The target is ribonuclease VapC from Ottowia.

Target sequence: MTSWPVYIDTSLWCAYCFNEPEQPAAVAWLAQAELDKAATSIWTRTEFASAVGVKLRAKAQGKPPVDTAAGERQFASALDMTPELTVIQDDFLYAARLCVDHQIAGLRAGDALHLAVALRHGCKALASLDKVMNTCAQALGLKLVNLN

Starting minibinder sequence: MRRRSVEVRHEGKTYRLKLPRSAPPEVDPDEVEILAMGKLPGSDTYSVIFEYEGIMFLGQAIRIN

Predicted starting complex, target first:
């Protein structure tokens, strides 16, 4: 049975790829990570594309510009080095159950899918900047990484 | 498609840096800046974050001297 030390969600990748306050913590952790044994998933690609759209709309609203082209290239580099776990129908069904079970904490659908994938593949820890996701992950038995 | 590599000097040591597919087609090794390295457990391989032309990339490297 293959074991994955850590699953990395979209929030950490976005912090790495965009010049935001959490970027230094994401860079520091990724530099120490064993990336060929870390995991993410194809769902991360969808969420990252959505995050690019958010940055583009924020620019149109007069917020400080983010270099989305550089961010996309940084994400592509990350995917070259980080295994992408498969996503199957059962992950969506379990994610739906997780949303119900963790509704008080406010677990969102996309975050629930990450957790479902991570748990099915036997991931040991979650690397995420999302507080709700981290709370739910810990309740589900995943270790949390220290993102100082 | 085989991954391209370059030899990079960092802190007095030489590393063979395996480039991600997203790196530019021509990489000048002298313009690569290693920002951070971590040795992978049980391996002679390093996890690397490097900067090239203002963009950060994730890569792997092996020390060769």

All structures and effects described here are computed predictions, unverified by measurement.

Following R3V, the binder's predicted affinity is maintained relative to the starting design, which remains the current lead. In a binder loop, R3 only grazes the target's D80 and M81, and valine makes no lasting contact. Although neighbouring contacts shift, the arginine's charge appears to contribute little.

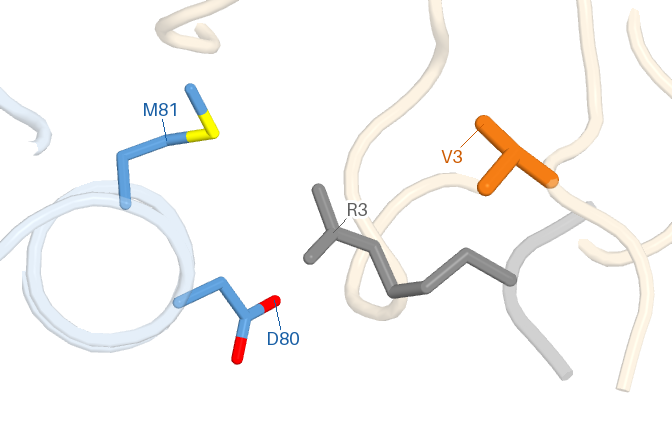
R3V beside target D80 and M81, with the old side chain gray, the new one orange and target residues blue. Here and below, any dashes link polar atoms that lie close in one sampled model; only those that persist from model to model count as bonds in the text.

Carrying R21K, the binder is predicted to bind like the current lead, and the change is dropped. Loop residue R21 rests against the target's D80 and hydrogen-bonds to it through the backbone. Lysine keeps the positive charge but only brushes D80, suggesting that the closer contact is dispensable.

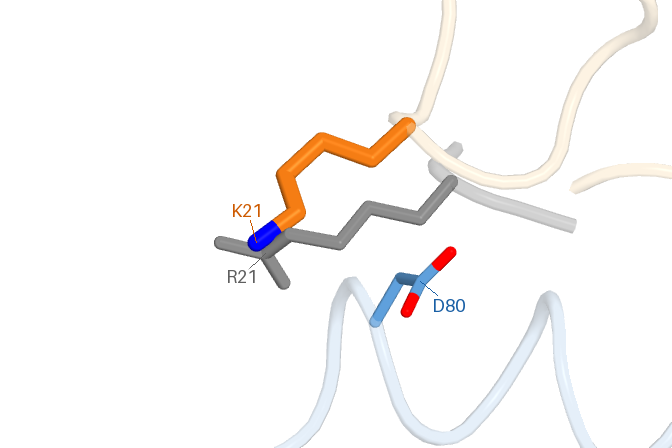
R21K beside target D80.

Modelled binding under P20I is preserved, and the lead stands. The proline lies in the same loop, against the target's S77 and D80. The isoleucine variant cannot be placed reliably on the target, so contacts offer no explanation.

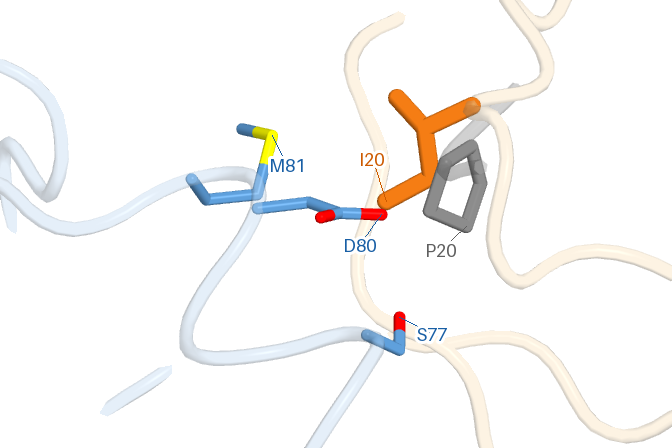
P20I with target S77, D80 and M81.

The A23T variant is expected to show binding on par with the current lead, and is set aside. Both alanine and threonine merely skim the target's R73 from this loop position, so the added hydroxyl seems to find no use.

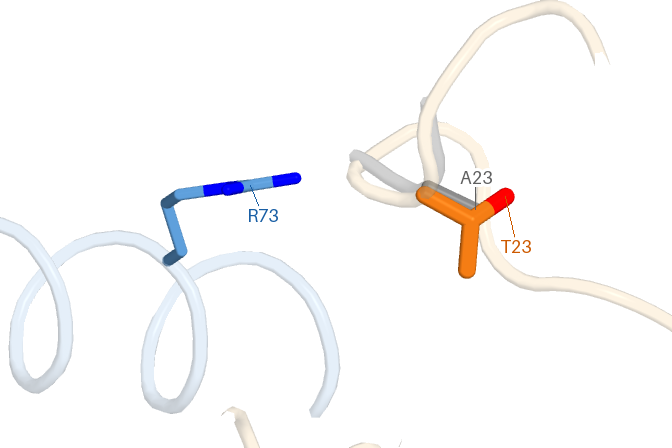
A23T near target R73.

Put simply, R3A/A23V/F57M is expected to leave the binder sticking just as before, and none of it is kept. Loop positions 3 and 23 lose their faint contacts, while methionine in strand 5 lies against the target's S77 as phenylalanine did. Binder E53 gains a salt bridge to target R73, but binder S22 and I49 lose contacts, so gains and losses may cancel.

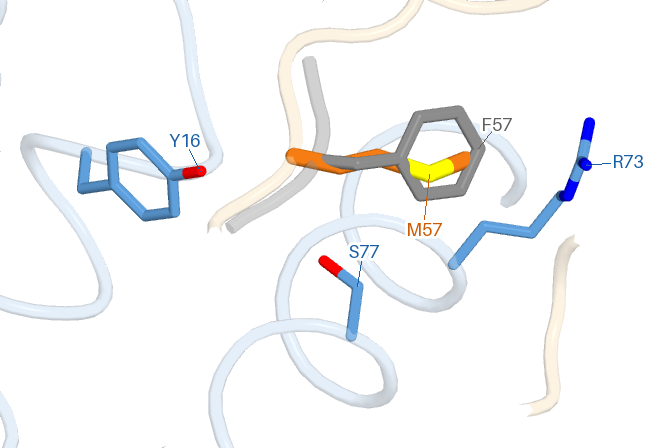
F57M with target Y16, R73 and S77.

Under I49V, predicted binding is far better, and this variant becomes the current lead. From strand 4, both residues meet a hydrophobic helical patch formed by the target's V27, L30 and A31. Unchanged partners do not explain so large a gain. Valine keeps the β-branching that suits a strand while shedding one carbon, and may fit a tight space more comfortably.

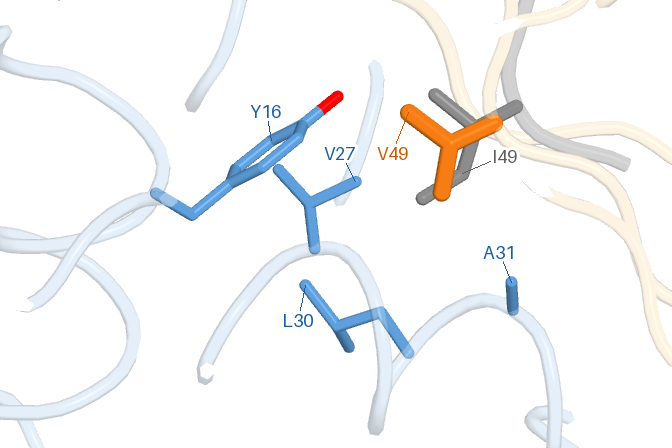
I49V among target Y16, V27, L30 and A31.

Predicted affinity following I55L, with the I49V lead as reference, is maintained, so isoleucine stays. In strand 5, it lies along the target's helical A70 and R73, and leucine also reaches Q74. This surface seems to accept either hydrophobic shape.

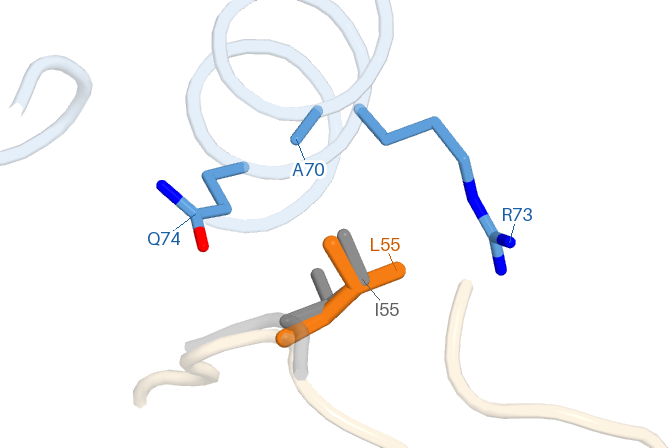
I55L against target A70, R73 and Q74.

Carrying R3V/S47I/Q60Y, the binder is predicted to bind worse than the current lead, which is retained. Position 3 again loses its marginal contacts, and in strand 5 tyrosine meets the target's M81 as glutamine did. In strand 4, S47 touches target A31 and hydrogen-bonds to the backbone of L30 and A33. Isoleucine gives up those bonds for nonpolar contact with target A31, L35 and M81, while binder V49 loses L30 and binder L58 trades L35 for M81. Crowding is plausible, but no single change can be blamed.

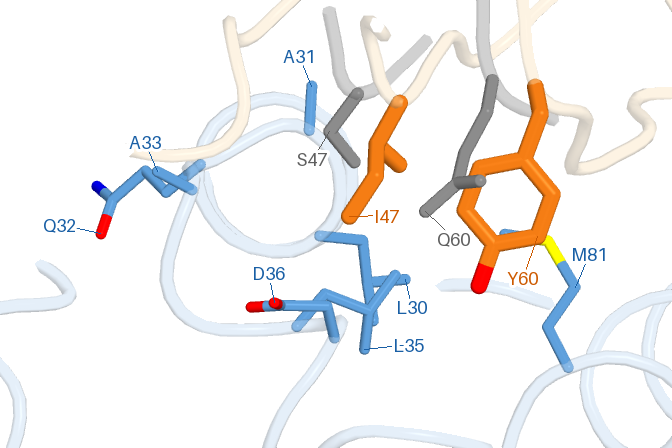
S47I and Q60Y with target L30, A31, Q32, A33, L35, D36 and M81.

Computed binding under G38A is impaired, so glycine stays. In strand 3, G38 forms a backbone-to-backbone hydrogen bond with the target's A31. Alanine loses it and touches target Q32 instead. Even a methyl group probably prevents the close approach that this bond needs.

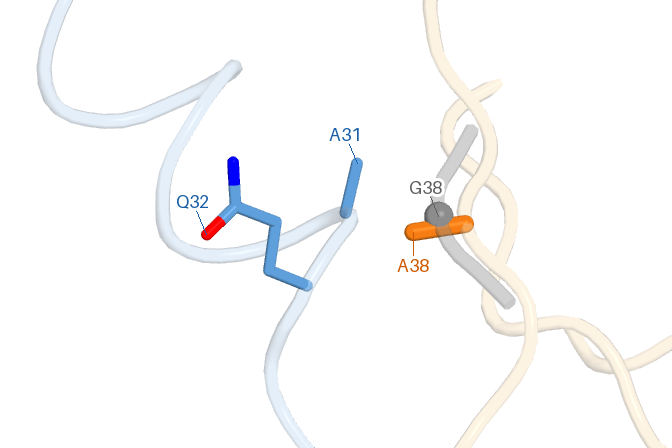
G38A beside target A31 and Q32.

The A36R variant is predicted to bind as well as the current lead, and is not adopted. Also in strand 3, A36 only brushes the target's V27 and A31, whereas arginine lies against A28 and A31. There seems to be room for a long side chain, but little reward.

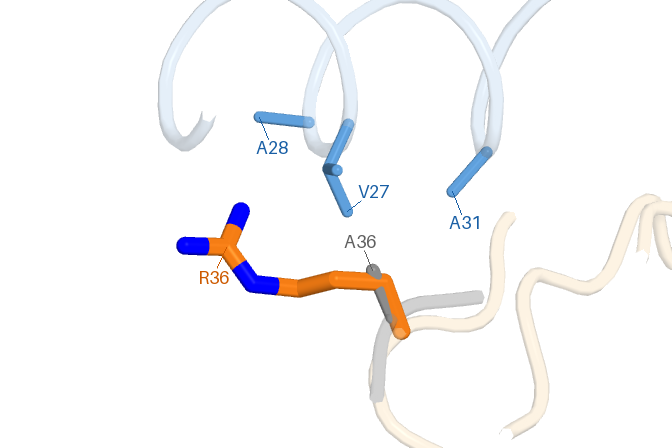
A36R with target V27, A28 and A31.

Put simply, L40T is expected to make the binder stick less tightly, and leucine is retained. Both residues reach from a binder loop to the target's loop residue E34. The partner is unchanged, but the shorter, more polar threonine may cover the glutamate's hydrocarbon portion less well.

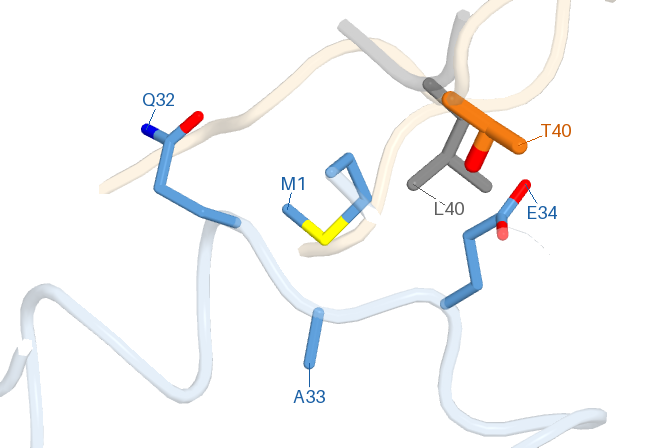
L40T with target M1, Q32, A33 and E34.

Under S47Q, predicted binding is essentially unaffected, and serine stays. Glutamine gives up the hydrogen bonds to the target's L30 and A33 backbone and rests against A31 and L35. Those bonds therefore look replaceable, and their loss alone is unlikely to explain R3V/S47I/Q60Y.

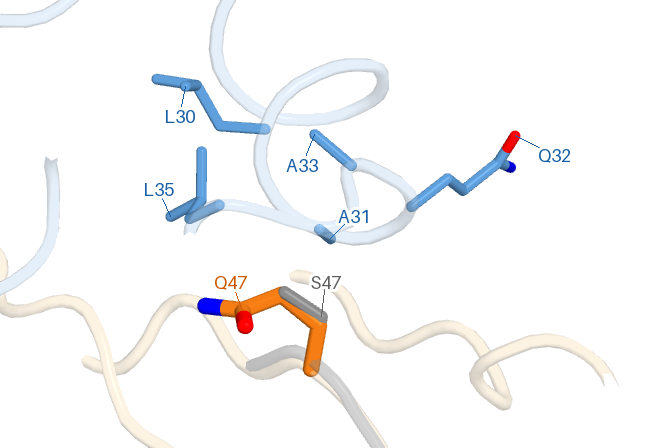
S47Q with target L30, A31, Q32, A33 and L35.

Predicted affinity following P20E/M56N/L58A decreases sharply against the current lead, and the variant is discarded. In the lead's strand 5, M56 contacts the target's Y16, Q23, V27 and Q74, with backbone hydrogen bonds to Y16 and Q74. Binder L58 nestles among target W13, Y16, L30, L35 and A78. The variant has no dependable placement, so any explanation is inferred. Asparagine and alanine remove much hydrophobic surface, and glutamate at position 20 could repel the target's D80, but these effects cannot be separated.

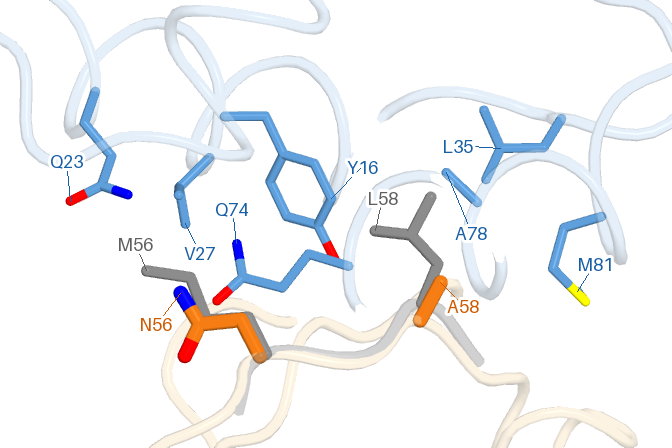
L58A and M56N, laid onto the lead's pose, with target Y16, Q23, V27, L35, Q74, A78 and M81.

Carrying P20K, the binder is predicted to bind far better than the current lead, and replaces it. The lead's proline only grazes the target's S77 and D80, whereas lysine lies against D80 and M81. Binder S22 gains a hydrogen bond to D80, though binder M56 loses its packing against target Y16. A positive charge and a long hydrocarbon stem plausibly suit the adjacent aspartate and methionine, although no salt bridge appears.

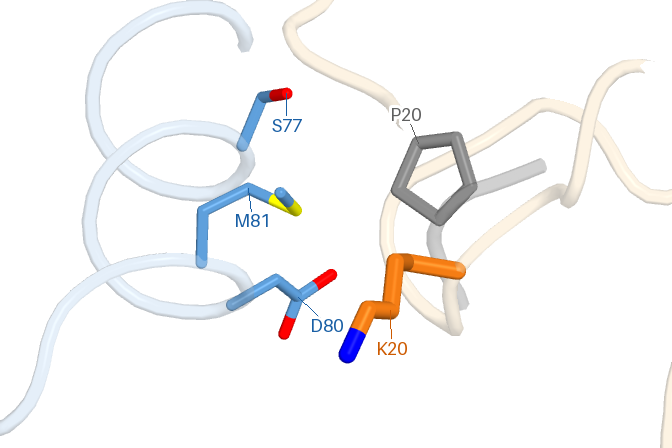
P20K with target S77, D80 and M81.

Modelled binding under K18R/K20P/S22L is improved, making this variant the current lead. Position 18, in strand 2, has no persistent target contact with either residue, and the restored P20 only brushes the target's S77 and M81. At loop position 22, leucine exchanges serine's hydrogen bonds to target D80 for broad contact with A76, S77 and D80. Binder M56 regains its packing against target Y16, and binder L58 gains M81 while losing W13 and a backbone bond to S77. Leucine may cover the helix well enough to outweigh the lost lysine, but its contribution is not isolated.

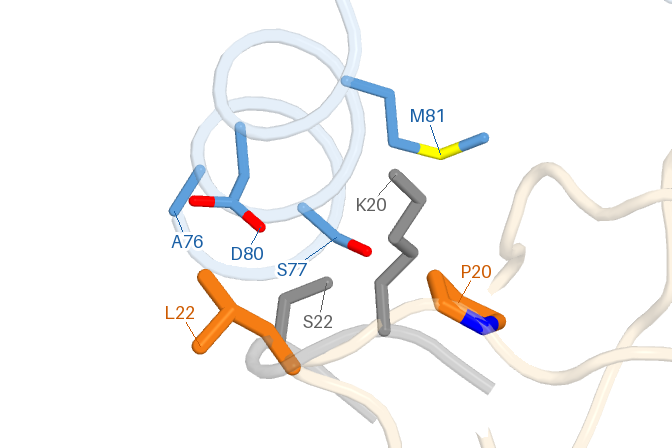
S22L and K20P with target A76, S77, D80 and M81.

The L22S/G38S/L40Y variant is predicted to show far weaker binding than the current lead, which stands. S22 recovers hydrogen bonds to the target's D80 but lacks leucine's contact with A76. Tyrosine at position 40 touches target A33 as well as E34. S38, like alanine earlier, loses the backbone bond to target A31 and meets Q32. That parallel supports a need for glycine, though all three changes may contribute.

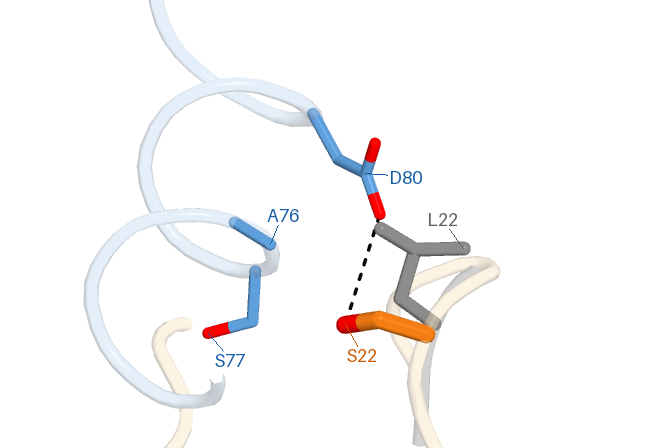
L22S with target A76, S77 and D80.

Put simply, V48A is expected to leave the binder sticking just as before, and valine stays. In strand 4, V48 makes no sustained target contact, and alanine only skims the target's A31. This side chain appears to matter little to recognition.

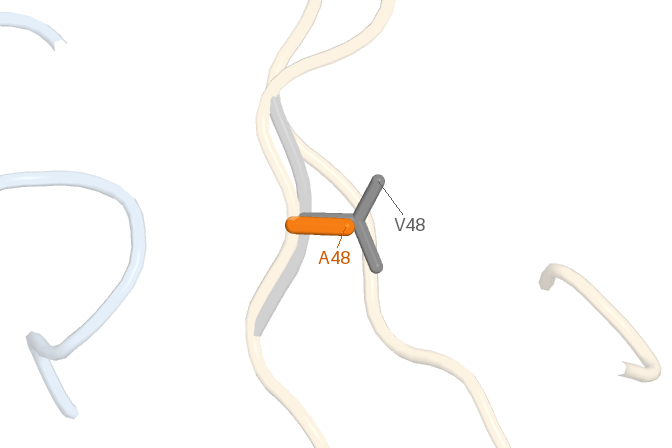
V48A, with no target residue close enough to be drawn.

The best design overall carries K18R/S22L/I49V relative to the start. It is predicted to bind far better than the starting design, with a confidently modelled interface.

Final sequence: MRRRSVEVRHEGKTYRLRLPRLAPPEVDPDEVEILAMGKLPGSDTYSVVFEYEGIMFLGQAIRIN

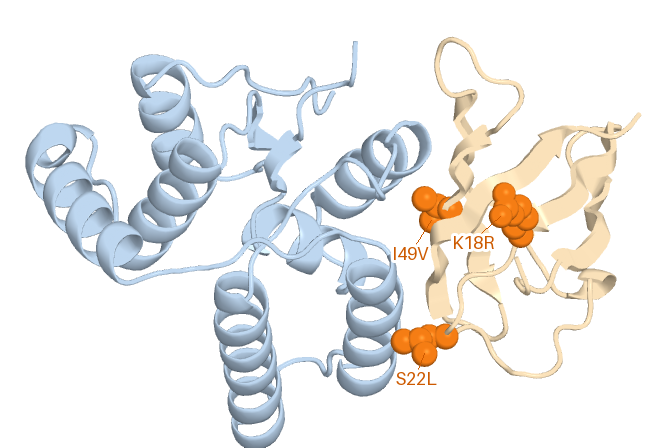
The final complex, with the target pale blue, the binder pale orange and side chains that differ from the start as orange spheres.

The predictions favor a binder that lays well-fitted hydrophobic side chains across this target's helices. Position 49 prefers compact valine to isoleucine against target V27, L30 and A31. Binder M56 and L58 form the apparent core, the former adding backbone hydrogen bonds to target Y16 and Q74 and the latter contacting Y16, L30, L35, A78 and M81. Beside them, position 55 accepts isoleucine or leucine, and position 57 seems to tolerate phenylalanine or methionine. Glycine is favored at 38 for its backbone bond to target A31, and leucine at 40 against target E34. Serine or glutamine serves at 47.

Near the target's D80, the predictions favor either K20 with S22, or P20 with L22 and R18. The latter arrangement does better, and in it binder R21 forms a salt bridge to D80. The predictions argue against adding a side chain at 38 or placing threonine at 40. Less certainly, because these changes appear only in combinations, they disfavor shrinking the hydrophobic residues at 56 and 58, an acid at 20, and isoleucine at 47 together with tyrosine at 60.